Student: A proline on one of the target's helices sits amid a cluster of aromatic side chains from a nanobody. The target is a DUF6948 domain-containing protein from Xanthomonadales, possibly just one domain of it.

Target sequence: MTAKKTASRPVIVCTEHRGVFFGYADDTSGNTIKLERARMAIRFGTTRGLVELAETGPTSSSKVSARADVDIRKVTAVFEVTPAAVEKWENA

Starting nanobody: QVQLQESGGGLVQAGGSLRLSCAASGNISSIDYMGWYRQAPGKEREFVAAIYSNGRLFYADSVKGRFTISRDNAKNTVYLQMNSLKPEDTAVYYCASDWRSYWGQGTQVTVSS

Folding the sequences together gives this model.
Amino acid sequence: MTAKKTASRPVIVCTEHRGVFFGYADDTSGNTIKLERARMAIRFGTTRGLVELAETGPTSSSKVSARADVDIRKVTAVFEVTPAAVEKWENA
Amino acid sequence: QVQLQESGGGLVQAGGSLRLSCAASGNISSIDYMGWYRQAPGKEREFVAAIYSNGRLFYADSVKGRFTISRDNAKNTVYLQMNSLKPEDTAVYYCASDWRSYWGQGTQVTVSS
């Protein structure tokens, strides 16, 4: 086991069947994206939908999954996540 | 491994200023992001300000216009200039790099009224 320090950047990845995942990726150019420490949005808990999750992050009304490493297939969109939103995702 | 060392915290009167520093050392060639976070007693840690390797800046709404983040690439050091300090800014301030993969130990900022 290596104490890996990642240079990956935070993104939200959307899938064909309405999956929405926050996680860290170093390559978002393909239709399959490897996300580290990913969390799925189970319930958005937002008033402005998915864009709010990327701009300001999950709220007290949101429900997010535990963390897992995942290979996301059938990607439909990738969002940059702001530093403020990252803090909310990490504390959710 | 990356080590982060904060400095510059202390006690200051409301309306005063402080400058925090975060020096990075170790295996730093791939650092893309450095940021400041803070945590007041009994509250969740919150984002304060960040600077990306390409120079892009972000600030929390609560500090815009009062705090300025900057970087000295030659020294691998990020600064947070905090002006017009308020008692609500009292917290332990943490430096983080690589999207929260590396953290400093924190520096206390106390703003008295």

How do the two meet?

Tutor: Every structure and binding change here is computed from a model, not measured. Numbering runs sequentially along each chain, with no antibody scheme. That proline is the target's P83, surrounded by the binder's Y33, F47, A50, Y52, F58 and W99. Nearby, the binder's R56 forms a salt bridge with the target's E80, while its R45 and R100 pair with the target's E87.

Student: Each candidate builds on the best design so far, the parent sequence. The binder's R100, in CDR3, also rests against the target's E90. Would R100Y hurt binding?

Tutor: No, it is predicted to help, so R100Y enters the parent sequence. Tyrosine hydrogen-bonds to the target's E87 and lies against V86 and E90, while the binder's F47 now reaches E87. The ring probably covers this helix surface better while keeping a polar link.

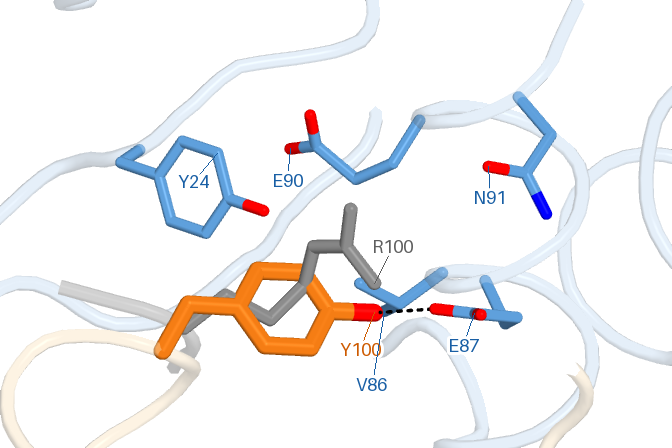
R100Y beside the target's V86, E87 and E90, with the old side chain gray, the new one orange and target residues blue. In every panel, a dashed line is a polar contact in that particular model; the description keeps to bonds found in a majority of the models.

Student: The binder's F58, in CDR2, touches the target's T82 and P83, and Y100 has those helix contacts. Say whether F58D with Y100I hurts or helps.

Tutor: It hurts badly in the prediction, and no reliable bound arrangement emerges. Two aromatic contacts go at once, so neither replacement can take the blame alone.

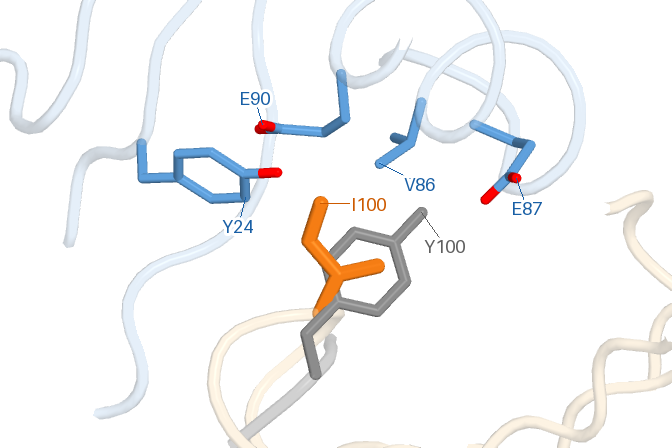
Y100I near the target's V86, E87 and E90.

Student: Suppose R56P replaces the binder's CDR2 arginine that pairs with the target's E80. Is that an upgrade?

Tutor: No, a large predicted downgrade, with no dependable pose. Proline cannot make the salt bridge, and its rigid backbone may also distort the loop.

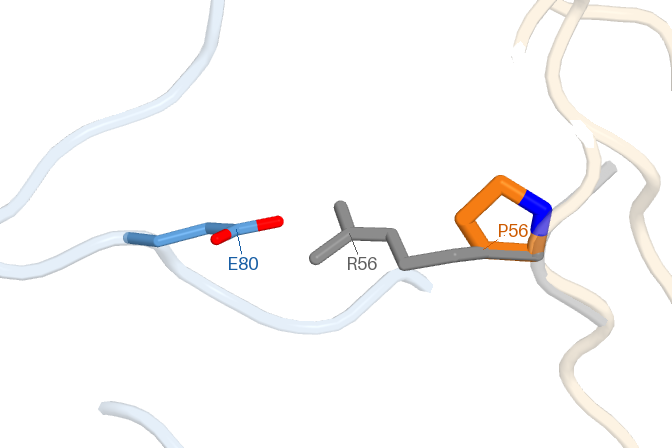
R56P near the target's E80, with the variant laid onto the earlier design's pose.

Student: The binder's Y52 touches the target's P83, while its Y102 has no lasting contact. Would Y52W with Y102N raise or lower binding?

Tutor: Raise it, the model says, and both are carried forward. W52 still meets P83, and N102 stays out of contact. A broader ring could suit proline, whose ring hydrogens interact well with aromatic faces, but the pair leaves the credit unassigned.

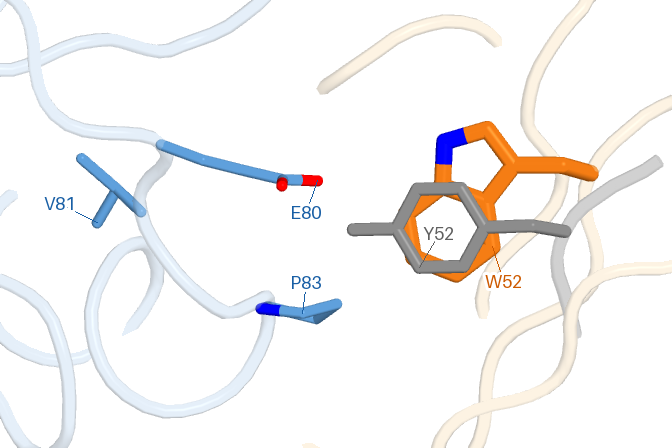
Y52W near the target's E80, V81 and P83.

Student: Back to the binder's F58, against the target's T82 and P83. Does the F58N variant lose or gain affinity?

Tutor: It loses a great deal of predicted affinity. N58 keeps P83 but gives up T82, and the binder's F47 leaves E87. A new salt bridge from the binder's D32 to the target's R9 does not compensate. A small polar group probably covers this patch poorly.

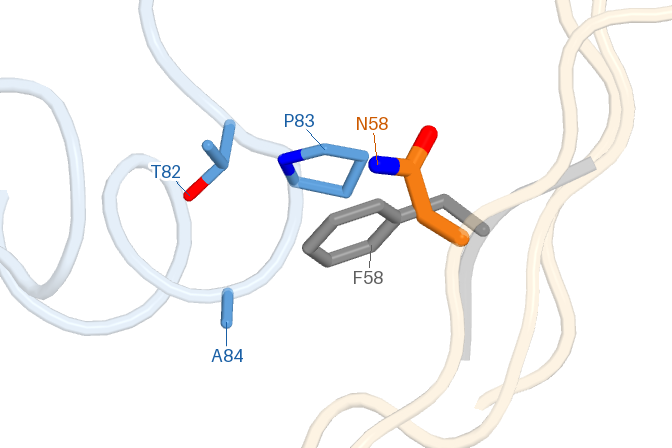
F58N beside the target's T82, P83 and A84.

Student: The binder's R56 pairs with the target's E80, and Y100 meets V86, E87 and E90. Would R56N with Y100M hurt?

Tutor: Yes, it is predicted to hurt severely, and the model finds no convincing complex. Asparagine lacks arginine's charge and reach, and methionine lacks tyrosine's ring and hydroxyl. Either loss could matter.

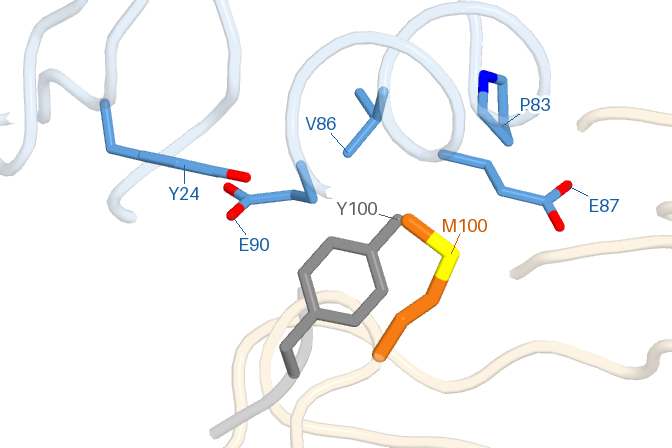
Y100M near the target's V86, E87 and E90.

Student: The binder's S30, in CDR1, has no regular contact, whereas Y100 hydrogen-bonds to the target's E87. Say whether S30Y with Y100F helps or hurts.

Tutor: It hurts greatly in the model, leaving the pose uncertain. Phenylalanine cannot make that hydrogen bond, but a bulky residue at position 30 might also disturb CDR1.

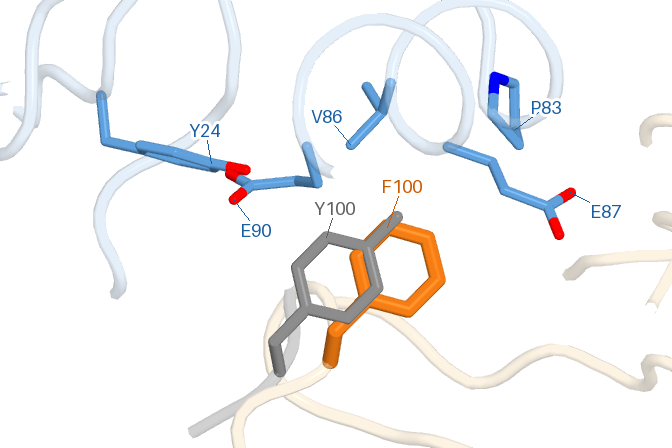
Y100F near the target's V86, E87 and E90.

Student: Suppose F58D comes alone, replacing the binder's ring against the target's T82 and P83. Would that be an upgrade?

Tutor: No, a predicted downgrade. Like asparagine, aspartate keeps P83 and loses T82, which suggests that the ring's coverage matters. The contacts do not explain why aspartate costs less.

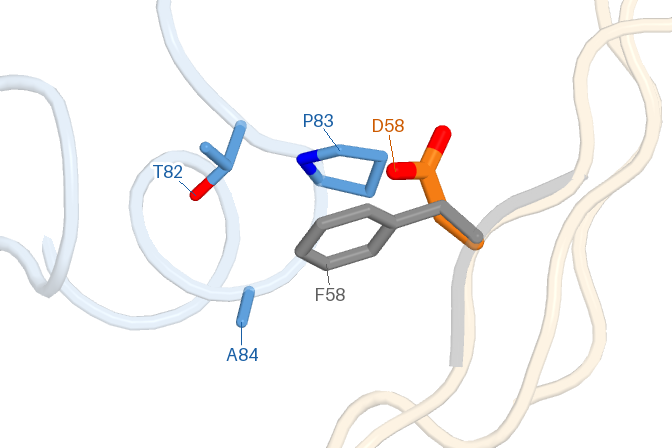
F58D beside the target's T82, P83 and A84.

Student: The binder's N27, in CDR1, makes no steady contact. Would N27W raise or lower binding?

Tutor: Neither; predicted binding is about the same, and the parent sequence keeps N27. Tryptophan does not engage the target either, so its extra surface apparently has nothing to cover.

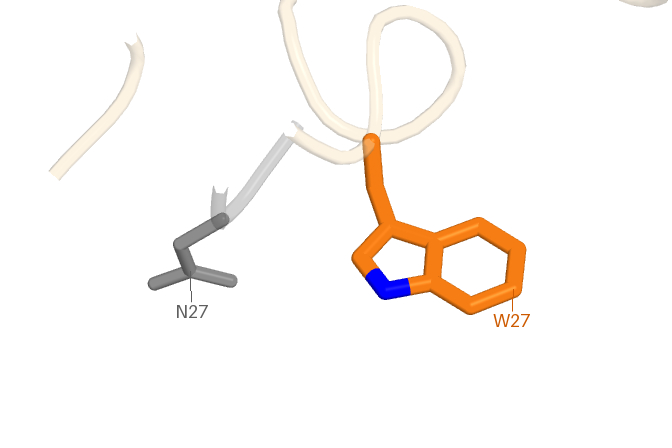
N27W, with the old binder laid onto the new pose and no target residue close enough to draw.

Student: Does R56V, at the binder's salt bridge to the target's E80, lose or gain affinity?

Tutor: Predicted affinity falls sharply, and no trustworthy pose remains. Valine offers E80 no charged partner, and its branched shape may fit the loop poorly.

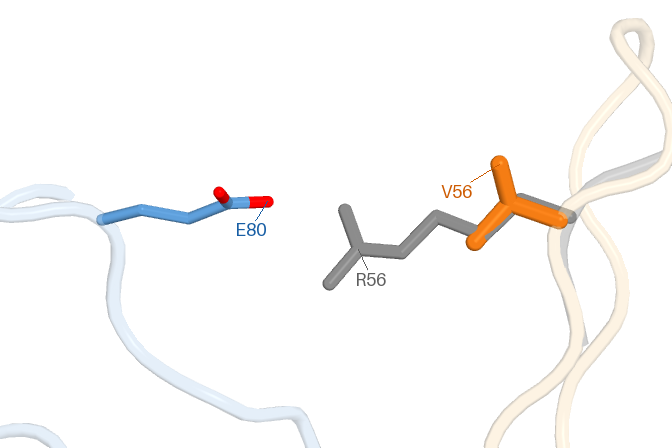
R56V near the target's E80, with the variant laid onto the earlier design's pose.

Student: The binder's D32, in CDR1, only grazes the target's A7. Would D32E hurt?

Tutor: Yes, it is expected to hurt. Glutamate has the same charge and brushes A7 just as lightly, so the contacts leave the loss unexplained.

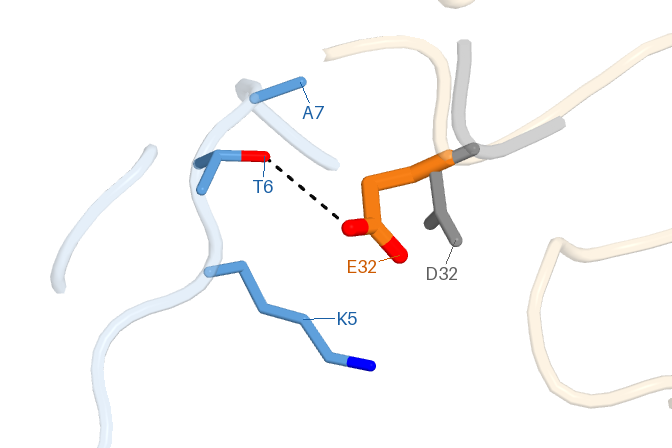
D32E near the target's K5, T6 and A7.

Student: The binder's A50, in CDR2, touches the target's P83. Say whether A50G hurts or helps.

Tutor: It helps, by the prediction, and joins the parent sequence. Glycine loses that contact, but the binder's D32 settles against the target's A7, and W99 gains a backbone hydrogen bond with the target's R37. Removing the methyl group may let the surrounding residues seat better.

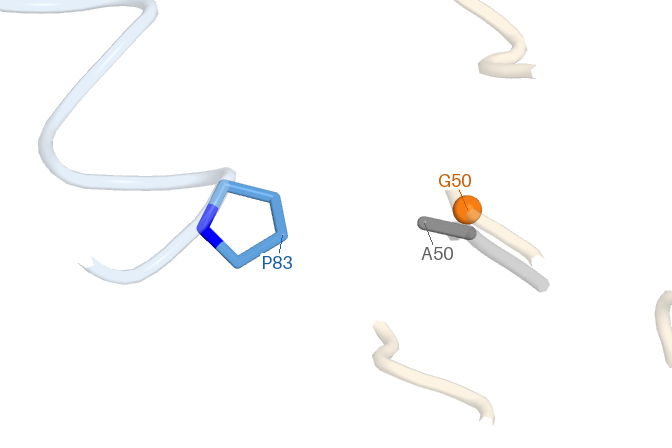
A50G near the target's P83.

Student: Suppose W52V replaces the binder's tryptophan on the target's P83. Is that an upgrade?

Tutor: No, a steep downgrade in the model. Valine leaves P83 and just skims the target's R9. The binder's D32 pairs with R9 and Y100 gains contact with E87, but F47 loses E87 and W99 loses its bond to R37. Hydrophobicity alone seems insufficient without a ring that reaches the proline.

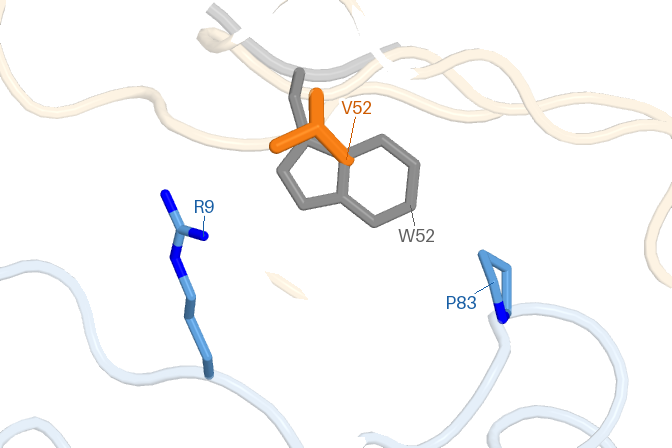
W52V with the target's R9 and P83.

Student: The binder's S101, in CDR3, has no persistent contact. Would S101R raise or lower binding?

Tutor: Raise it, according to the prediction, so S101R is kept. Arginine forms a salt bridge with the target's E36 and lies against R37, while the binder's Y100 adds contact with E87. The new pairing and packing probably outweigh repulsion from the positive R37.

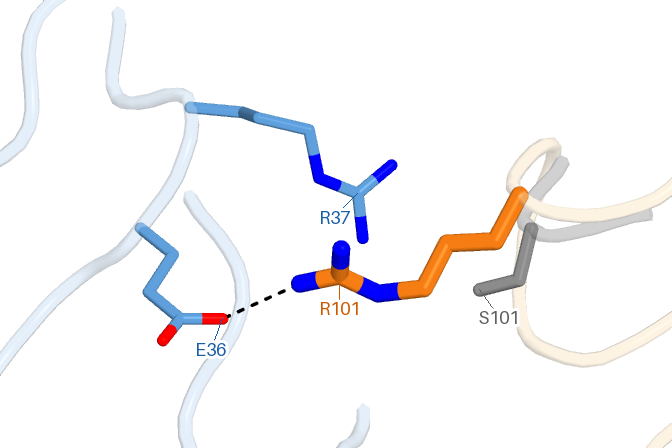
S101R beside the target's E36 and R37.

Student: With the binder's R101 against the target's E36 and R37, does R101K lose or gain affinity?

Tutor: Neither, as modelled, and the parent sequence retains arginine. Lysine makes the same contacts, suggesting that a long, positive side chain is what counts.

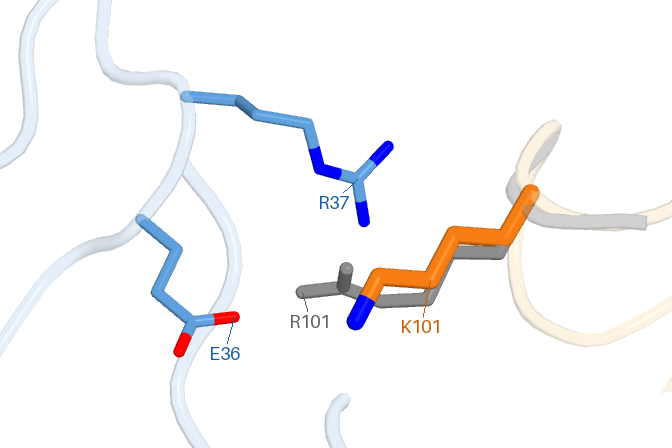
R101K beside the target's E36 and R37.

Student: The binder's Y33, in CDR1, touches the target's P83, and Y100 hydrogen-bonds to E87. Would Y33F with Y100F hurt?

Tutor: Yes, it is predicted to hurt. F33 still touches P83, and F100 keeps V86 and E90 but loses E87 altogether. That lost bond is a plausible cause, though the missing hydroxyl at position 33 could contribute.

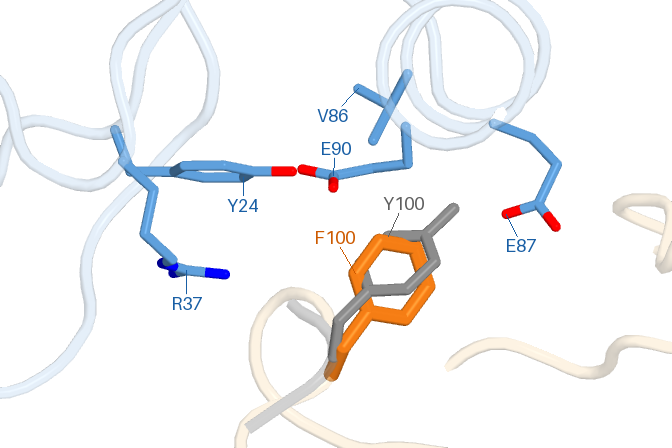
Y100F near the target's V86, E87 and E90.

Student: Say whether Y33H, replacing the binder's tyrosine against the target's P83, hurts or helps.

Tutor: It hurts heavily in the prediction, with no well-defined complex. Histidine's smaller, more polar ring may be a poor cover for the proline.

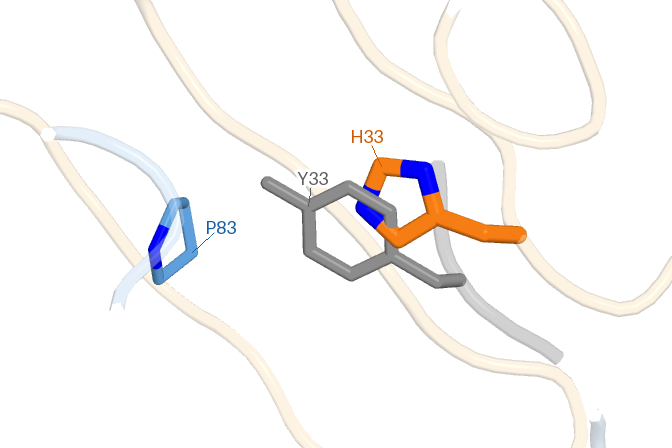
Y33H near the target's P83.

Student: Suppose R56E reverses the binder's charge facing the target's E80. Would that be an upgrade?

Tutor: No, a predicted downgrade. E56 makes no stable contact, although the binder's R45 gains packing against the target's E87. Every replacement at position 56 forfeits the salt bridge, a likely shared cost. Yet glutamate does less harm than proline or valine, so charge cannot be the whole explanation.

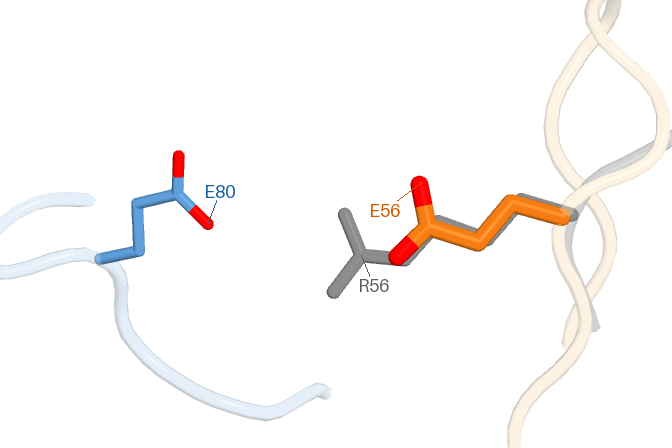
R56E near the target's E80.

Student: Which design comes out best overall?

Tutor: The one carrying A50G, Y52W, R100Y, S101R and Y102N. It is predicted to bind far better than the start, with a confidently modelled interface.

Final sequence: QVQLQESGGGLVQAGGSLRLSCAASGNISSIDYMGWYRQAPGKEREFVAGIWSNGRLFYADSVKGRFTISRDNAKNTVYLQMNSLKPEDTAVYYCASDWYRNWGQGTQVTVSS

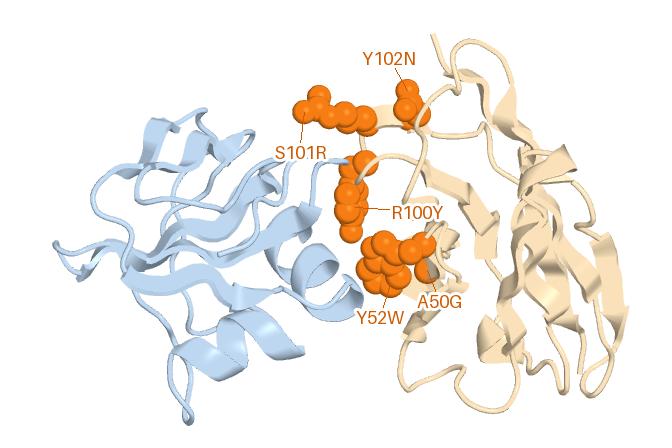
The whole final complex, with the target pale blue, the binder pale orange and side chains that differ from the start as orange spheres.

Student: What does this target want from a binder?

Tutor: The predictions favor large aromatic rings around the target's P83, supplied by the binder's Y33, W52 and F58, with glycine at position 50. Along the same helix, they favor tyrosine at binder position 100, covering V86 and E90 while hydrogen-bonding to E87. They also favor long, positive side chains facing the target's glutamates: arginine at 56 for E80, and arginine or lysine at 101 for E36.

The binder's Y37, R45 and F47 also meet the helix, and W99 spans the target's P10, Y24, P83 and V86, but no candidate tests them.

The predictions argue against smaller or more polar substitutes for the rings at 33, 52 and 58, against giving up R56, and against lengthening D32 to glutamate. Replacing Y100 also looks risky, although those candidates always carry a second replacement.